Nanobody design against the immunity protein Imm6

Target, Imm6 from Actinomycetes: MSYDLAVWEGSKPADDVIAGEVLTQLYDRYIDTEEEFPPSPRIAEYVAGLLARWVDLTEDEEDTSPWSTGPLIGEASGPFIYFPMRYSMAEEASAYAADLAASMGLVCYDPQARLLRP

Starting nanobody (VHH): DVQLVESGGGLVQPGGSLRLSCVASGFTVSSHTMGWVRQAPGKGLEWVSDIRPKGATHYADSVKGRFAISRDNAKNTLYLQMNRLKPEDTAVYYCARHSWLVRVFGSLPGAIAGQGTQVTVSS

Modelled complex:
Amino acid sequence: MSYDLAVWEGSKPADDVIAGEVLTQLYDRYIDTEEEFPPSPRIAEYVAGLLARWVDLTEDEEDTSPWSTGPLIGEASGPFIYFPMRYSMAEEASAYAADLAASMGLVCYDPQARLLRP
Amino acid sequence: DVQLVESGGGLVQPGGSLRLSCVASGFTVSSHTMGWVRQAPGKGLEWVSDIRPKGATHYADSVKGRFAISRDNAKNTLYLQMNRLKPEDTAVYYCARHSWLVRVFGSLPGAIAGQGTQVTVSS
């Protein structure tokens, strides 16, 4: 089992239910498509911030990274990233990821809890 | 009509291997996130693996390093290579379009799955 977060650029949805609907729309638009969307500069900066705390999986020789896919930037598309974390490390990693998103004015949604963070 | 037909399941001893196949019709597998979900006896659906249109692959922690998802776009077919099978892998395996919905929401609203193929790992 993995723990996932979704992070995107844009206005914060009015509530958690709407946020879940926005997630589905963004996933269909940017991930579930053959069309190529390079990560936006803002999302690329976000990913760099995640990798500043823990190394990318492709460089994780000591098995210390919570990121369960690599390269992590490969999960980003346009203004959107949907990425998994190792479940055993997810409490700390998801808190860091959500706080970073908030500090950068990005929307962060937790699909396991079905709520916006923070 | 959209249809997914799974095959390749069977009875295998622990440590053995199986390769599941899923033939799709009515849509192009390369245009959607496609994946495998499974249901053990008396349990809910568990997401196993998916592959995105652009080729990125993801695995549940319980199968990472043992299972490999792939597809053959010319045959419109999805595969799951399962190695080092354990009794805990015993389940009906379903091929699913939009399998990420099971991972995210625990159910298949808006996803399409086949009839499934039984995998039994037993001594």

The target site combined an acidic stretch (D32, E34, E35, E36), a patch around E75, and a largely nonpolar surface (L23, Y27, I31, Y82, P111), with D4 and R114 nearby. Numbering is sequential along each chain, not by an antibody scheme, and changes always refer to the binder. All structures and outcomes here were predicted by a structural model, and none was checked experimentally. Each step modified the parent, meaning the best design so far.

Step 1 made S31R/R52Y/P53E/K54A in the starting design. Binder R52 had formed a salt bridge with target E75, while S31, P53 and K54 had lain along the acidic stretch. Predicted binding was far weaker, with no reliable placement of the binder. Removing positive charges and adding glutamate beside an acidic surface was a plausible cause.

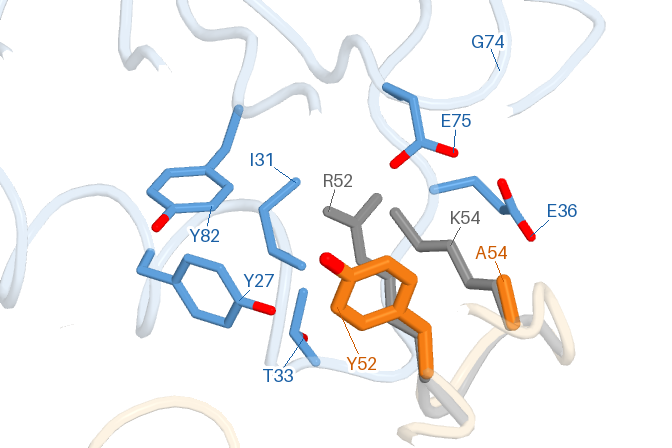
R52Y and K54A overlaid on the parent's pose near target E36, E75 and Y82, with old side chains gray, new ones orange and target residues blue. The close-ups each come from a single predicted structure, whose polar contacts are dashed; the text counts only contacts that most of the models share.

Step 2 tried S31N/K54S/W100F. Binder S31 had hydrogen-bonded to target E34, K54 to the backbone of Y30 and E35, and W100 had rested against T24 and Y27. The variant had much weaker predicted binding. Its pose was too uncertain for contacts to explain why.

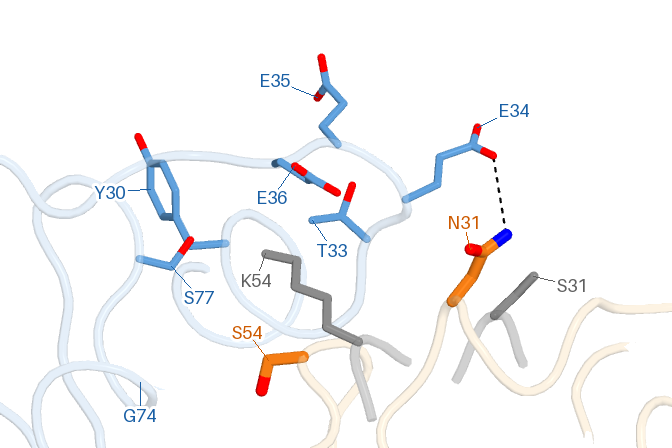
K54S and S31N near target Y30, E34 and E35.

Step 3, K54N/W100F/A111G, altered the same lysine and tryptophan, plus an alanine without stable contacts. Predicted binding was again far weaker, and the pose unresolved. Every variant so far had lost K54, suggesting that it mattered, though none isolated it.

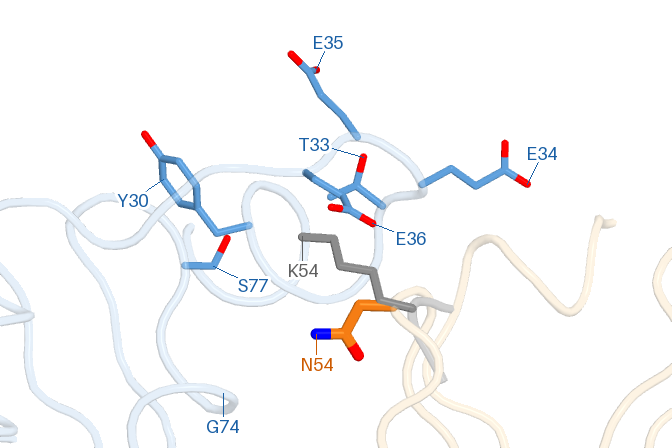
K54N beside target Y30, E35 and E36.

Step 4 introduced T33V/A56N/W100F/S107N. Binder T33 had hydrogen-bonded to target D32 and W100 had touched T24 and Y27; A56 and S107 had no lasting partners. Predicted binding became far stronger, making this the parent. V33 kept a backbone bond to target D32 and packed against Y27 and I31, N56 bonded to G74 and E75, and F100 met L23, Y27 and Y82. Added nonpolar packing and hydrogen bonds probably contributed, and W100F was evidently tolerable in this combination.

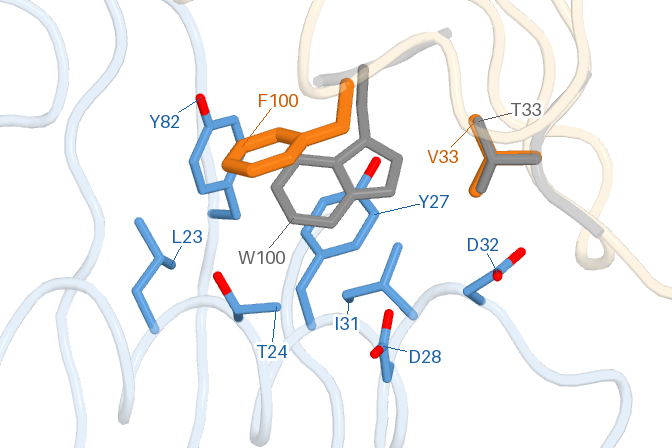
W100F and T33V against target L23, Y27, I31, D32 and Y82.

Step 5 made N56R/F105Y/A111D. Binder N56 had bonded to target G74 and E75, F105 had leaned on R114, and A111 had been unengaged. With stronger predicted binding, the variant became the parent. R56 formed a salt bridge with target E75 and bonded to the T69–P71 loop, while Y105 bonded to R114 and the P111 backbone. Either set of polar contacts could have helped; D111 found no partner.

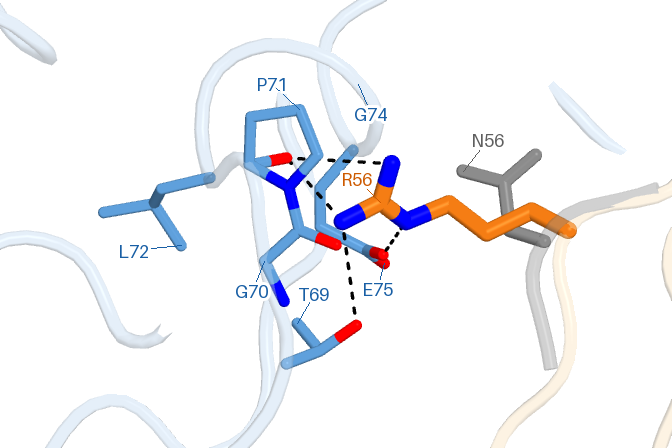
N56R beside target T69, P71 and E75.

Step 6, R52N/H58K, replaced two partners of target E75, of which R52 had also reached I31 and the Y82 backbone. Predicted binding weakened sharply. K58 paired with target E75, but N52 lost stable contact. A nearby positive charge apparently could not substitute for arginine's reach.

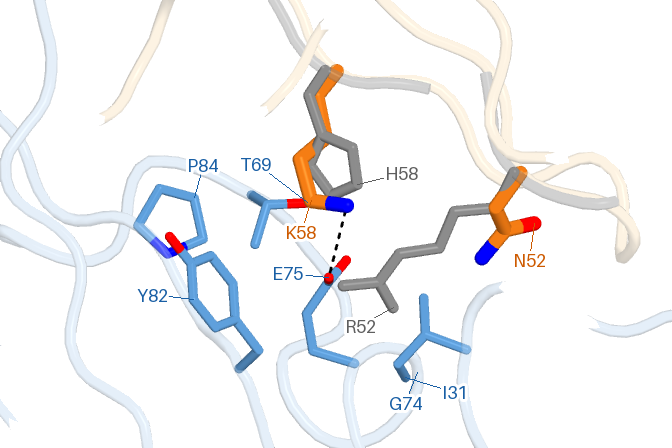
H58K and R52N near target I31, E75 and Y82.

Step 7 tested K54E/R56Y/F100Y. Binder K54 had held the acidic stretch, R56 the E75 patch and F100 the nonpolar surface. The result was far weaker predicted binding. E54 only grazed target E36 and G74, and Y56 packed without a salt bridge, although Y100 gained a bond to T24. Making the binder more negative opposite acidic residues was the likely problem.

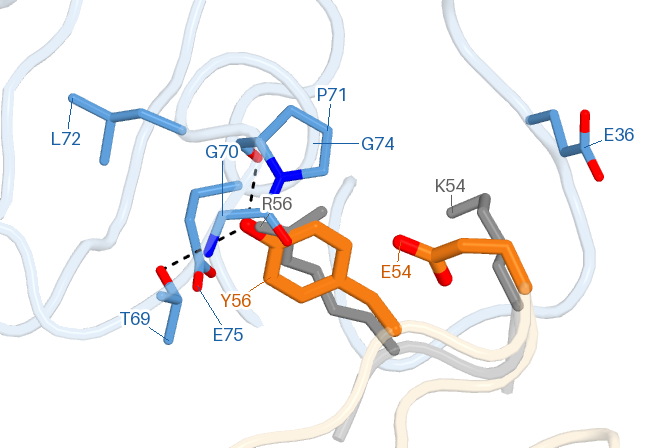
R56Y and K54E near target E36, P71 and E75.

Step 8 made V33R/T57Q/S99I/F100G. Binder V33 and F100 had both packed against target Y27, while T57 had brushed T69 and S99 had brushed Y27. Predicted binding was much weaker, and no dependable pose emerged. Arginine may have crowded position 33, while glycine left position 100 with no side chain to pack.

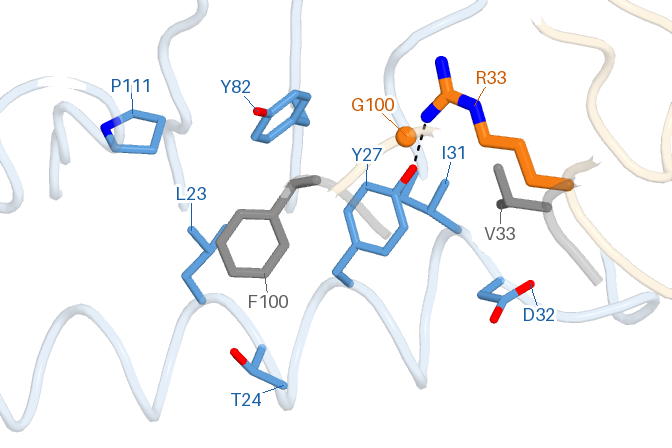
V33R and F100G near target L23, Y27, D32 and Y82.

Step 9 tried R52K/K54Q/F100V/V104N. Binder R52 had bridged to target E75, K54 had bonded to the T33 and E35 backbone, F100 had covered the nonpolar surface, and V104 had touched D4, P111 and Q112. Predicted binding came out weaker. K52 kept the salt bridge but lost arginine's bond to the target Y82 backbone, and Q54 lost the E35 bond. V100 still packed and N104 bonded to target Y82, so several modest losses may have added up.

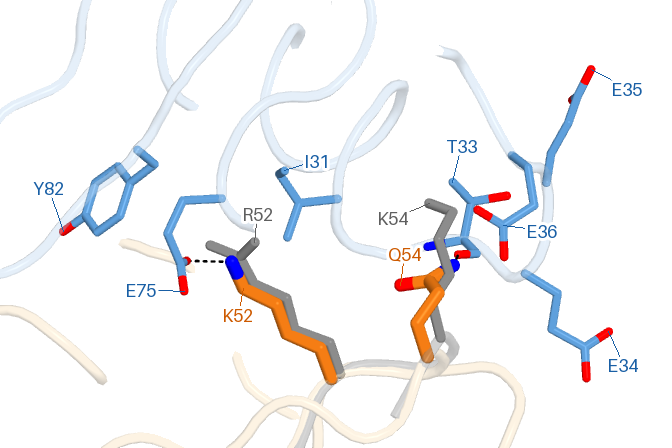
K54Q and R52K near target T33, E35, E75 and Y82.

Step 10, V33N/Y105A, replaced the valine against target Y27 and D32 and the tyrosine against P111 and R114. This weakened predicted binding. N33 hydrogen-bonded to target Y27 instead of packing there, and A105 had no stable contact. Either loss could have been responsible.

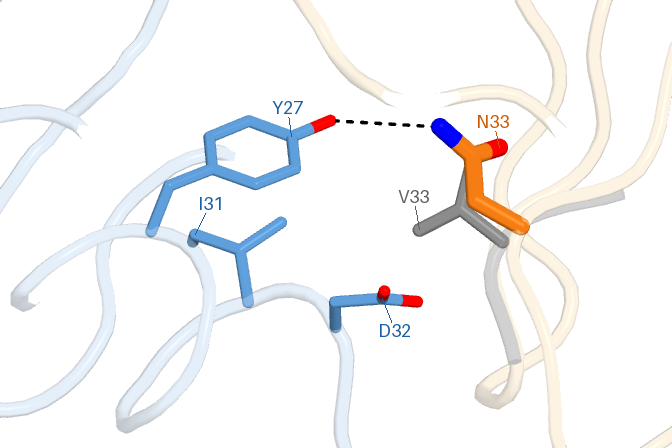
V33N beside target Y27, I31 and D32.

Step 11 introduced F100W/L101W. Binder F100 had touched target L23, T24, Y27 and Y82, whereas L101 had no steady partner. Predicted binding strengthened, and both changes entered the parent. The restored W100 reached target P111 and hydrogen-bonded to T24, which W101 only skimmed. A broad ring with a hydrogen-bond donor probably suited this surface, though W101 may have helped indirectly.

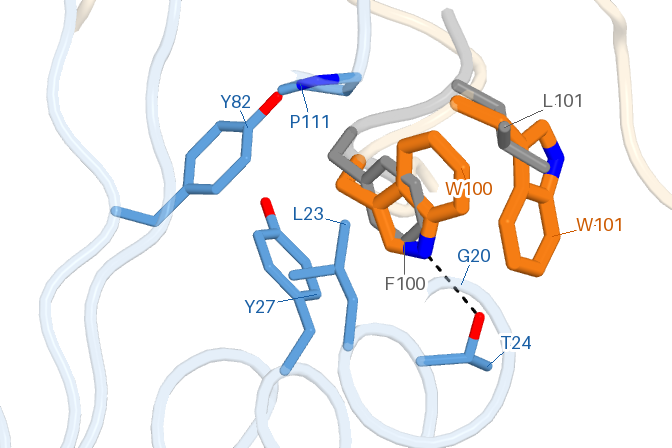
F100W and L101W near target L23, T24, Y27, Y82 and P111.

Step 12 made S31W/H32D/P53A/R56K. Binder S31, P53 and, faintly, H32 had touched the acidic stretch, and R56 had engaged target T69 and E75. Predicted binding was far weaker. The new aspartate sat close to target D32, suggesting repulsion. W31 kept its contacts, but A53 touched only target E34 and K56 lost the T69 bond.

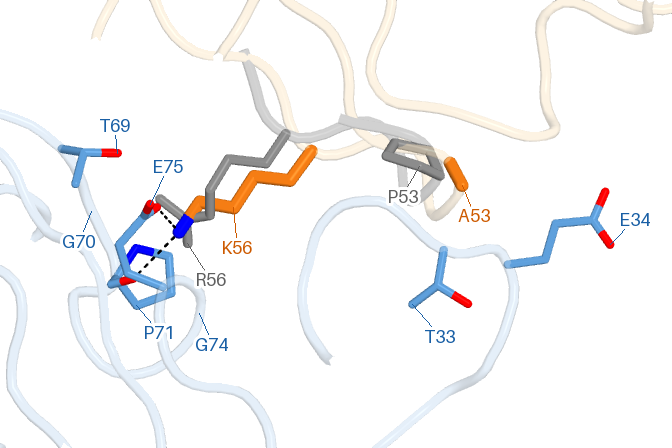
R56K and P53A near target T33, E34, T69 and E75.

Step 13, W100Y/R103W, replaced the tryptophan on the nonpolar surface and the arginine paired with target D4. Much weaker predicted binding followed. Y100 touched only target T24 and W103 held nothing steadily, so lost packing and lost charge pairing were both likely costs.

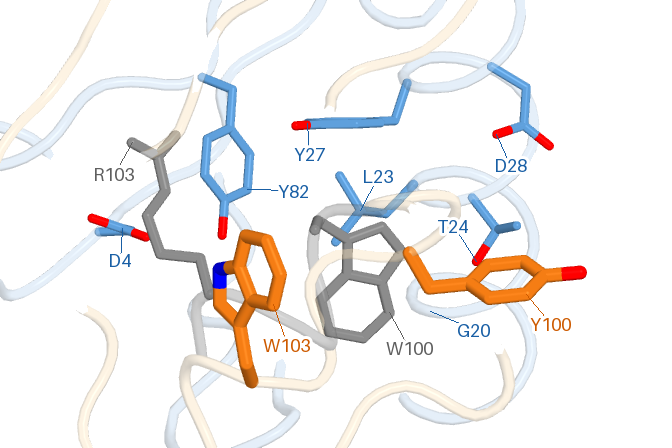
W100Y and R103W near target D4, T24, Y27 and Y82.

Step 14 tested S30G/S31Y/P53N. Binder S30 had grazed target E34, S31 had bonded to it, and P53 had rested on D32 through E34. Predicted binding was weaker. Y31 and N53 made hydrogen bonds to the target backbone, but R52 lost its links to E75 and Y82. Proline may have helped hold that neighbouring arginine in place.

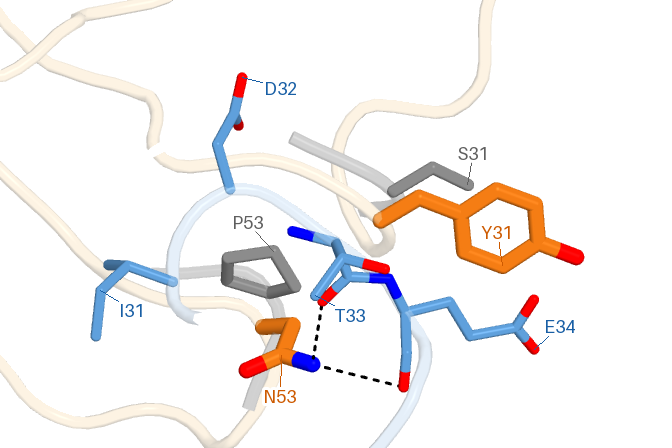
P53N and S31Y along target D32, T33 and E34.

Step 15 tried R56N/Y105F/P109D. Binder R56 had bridged to target E75, Y105 had bonded to P111 and R114, and P109 had no stable contact. Predicted binding was about the same, and the parent was kept. N56 still bonded to target G74 and E75, F105 still leaned on R114, and D109 was unengaged. The extra bonds from step 5 thus seemed dispensable here, unless D109 or small contact gains elsewhere compensated.

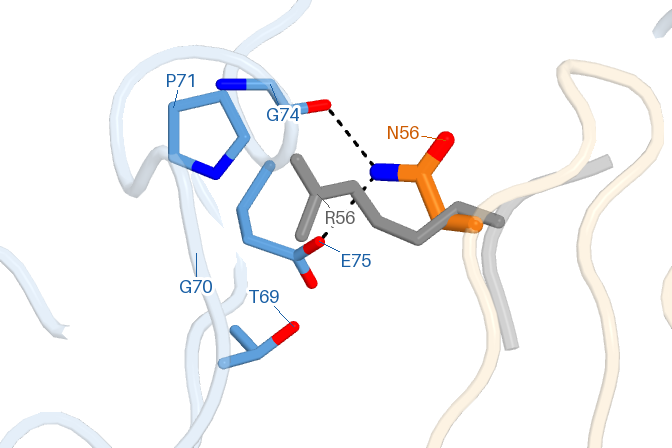
R56N beside target T69, G74 and E75.

Step 16 made V33I/W100F/W101L/Y105F. Binder V33 had touched target Y27, I31 and D32, W100 had bonded to T24 with W101 nearby, and Y105 had bonded to P111 and R114. Predicted binding weakened greatly. Most packing survived, but I33 lost target I31 and neither phenylalanine could form those bonds. Since Y105F had been tolerated in step 15, the other changes were likelier causes, though the contacts hardly explained so large a drop.

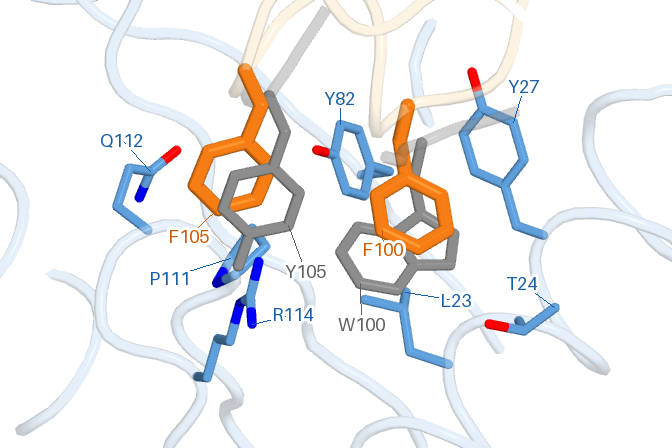
W100F and Y105F near target T24, Y27, P111 and R114.

Step 17 introduced V33F/R52W/V104M. Binder V33 and R52 had both touched target I31, R52 had also paired with E75, and V104 had met P111 and Q112. Predicted binding was far weaker, without a trustworthy pose. Crowding by the larger rings and loss of the salt bridge were plausible reasons.

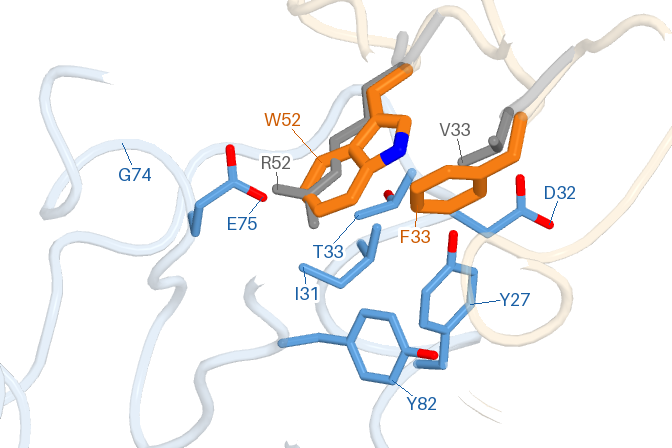
R52W and V33F overlaid on the parent's pose near target Y27, I31 and E75.

Step 18 tested S31H/H32Q/R103F. Binder S31 had bonded to target E34, H32 had brushed D32, and R103 had paired with D4. The variant showed much weaker predicted binding. H31 lost the hydrogen bond, F103 only skimmed target Y82 and P111, and W100 lost its hold on L23 and P111 and its bond to T24. As in step 13, removing R103 may have loosened the surrounding loop.

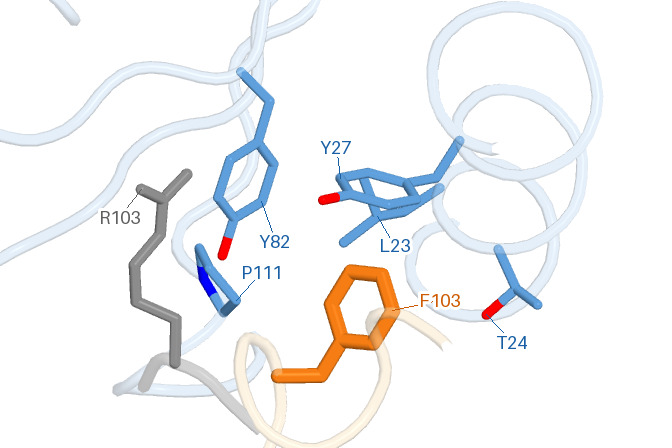
R103F near target Y82 and P111, with the parent overlaid on the variant's pose.

The best design came from step 11 and differed from the start by T33V/A56R/L101W/F105Y/S107N/A111D. Its predicted binding was far stronger than the start's, and its interface was modelled with confidence.

Final nanobody: DVQLVESGGGLVQPGGSLRLSCVASGFTVSSHVMGWVRQAPGKGLEWVSDIRPKGRTHYADSVKGRFAISRDNAKNTLYLQMNRLKPEDTAVYYCARHSWWVRVYGNLPGDIAGQGTQVTVSS

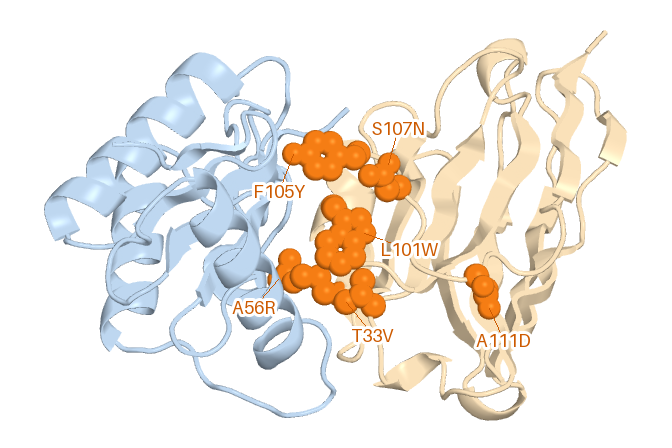
The final complex, with the target pale blue, the binder pale orange and side chains that differ from the start as orange spheres.

Overall, the predictions favored positive charge facing the target's acidic residues: binder R52 at E75, K54 along the backbone near E36, and R103 at D4. Binder R97 also paired with target D32 but was never varied. For packing, they favored a compact nonpolar V33 against target Y27 and I31, a broad W100 accompanied by W101, and V104 against P111, with S31 and P53 following the acidic stretch. Binder position 56 accepted arginine or asparagine as a partner for target E75, and position 105 accepted tyrosine or phenylalanine against R114.

Predicted binding was weaker in variants with acidic residues at binder positions 32, 53 or 54, bulky residues at 33, small ones at 100, or any tested replacement of R52, K54 or R103. Because changes always came in groups, these preferences for individual positions remained inferences.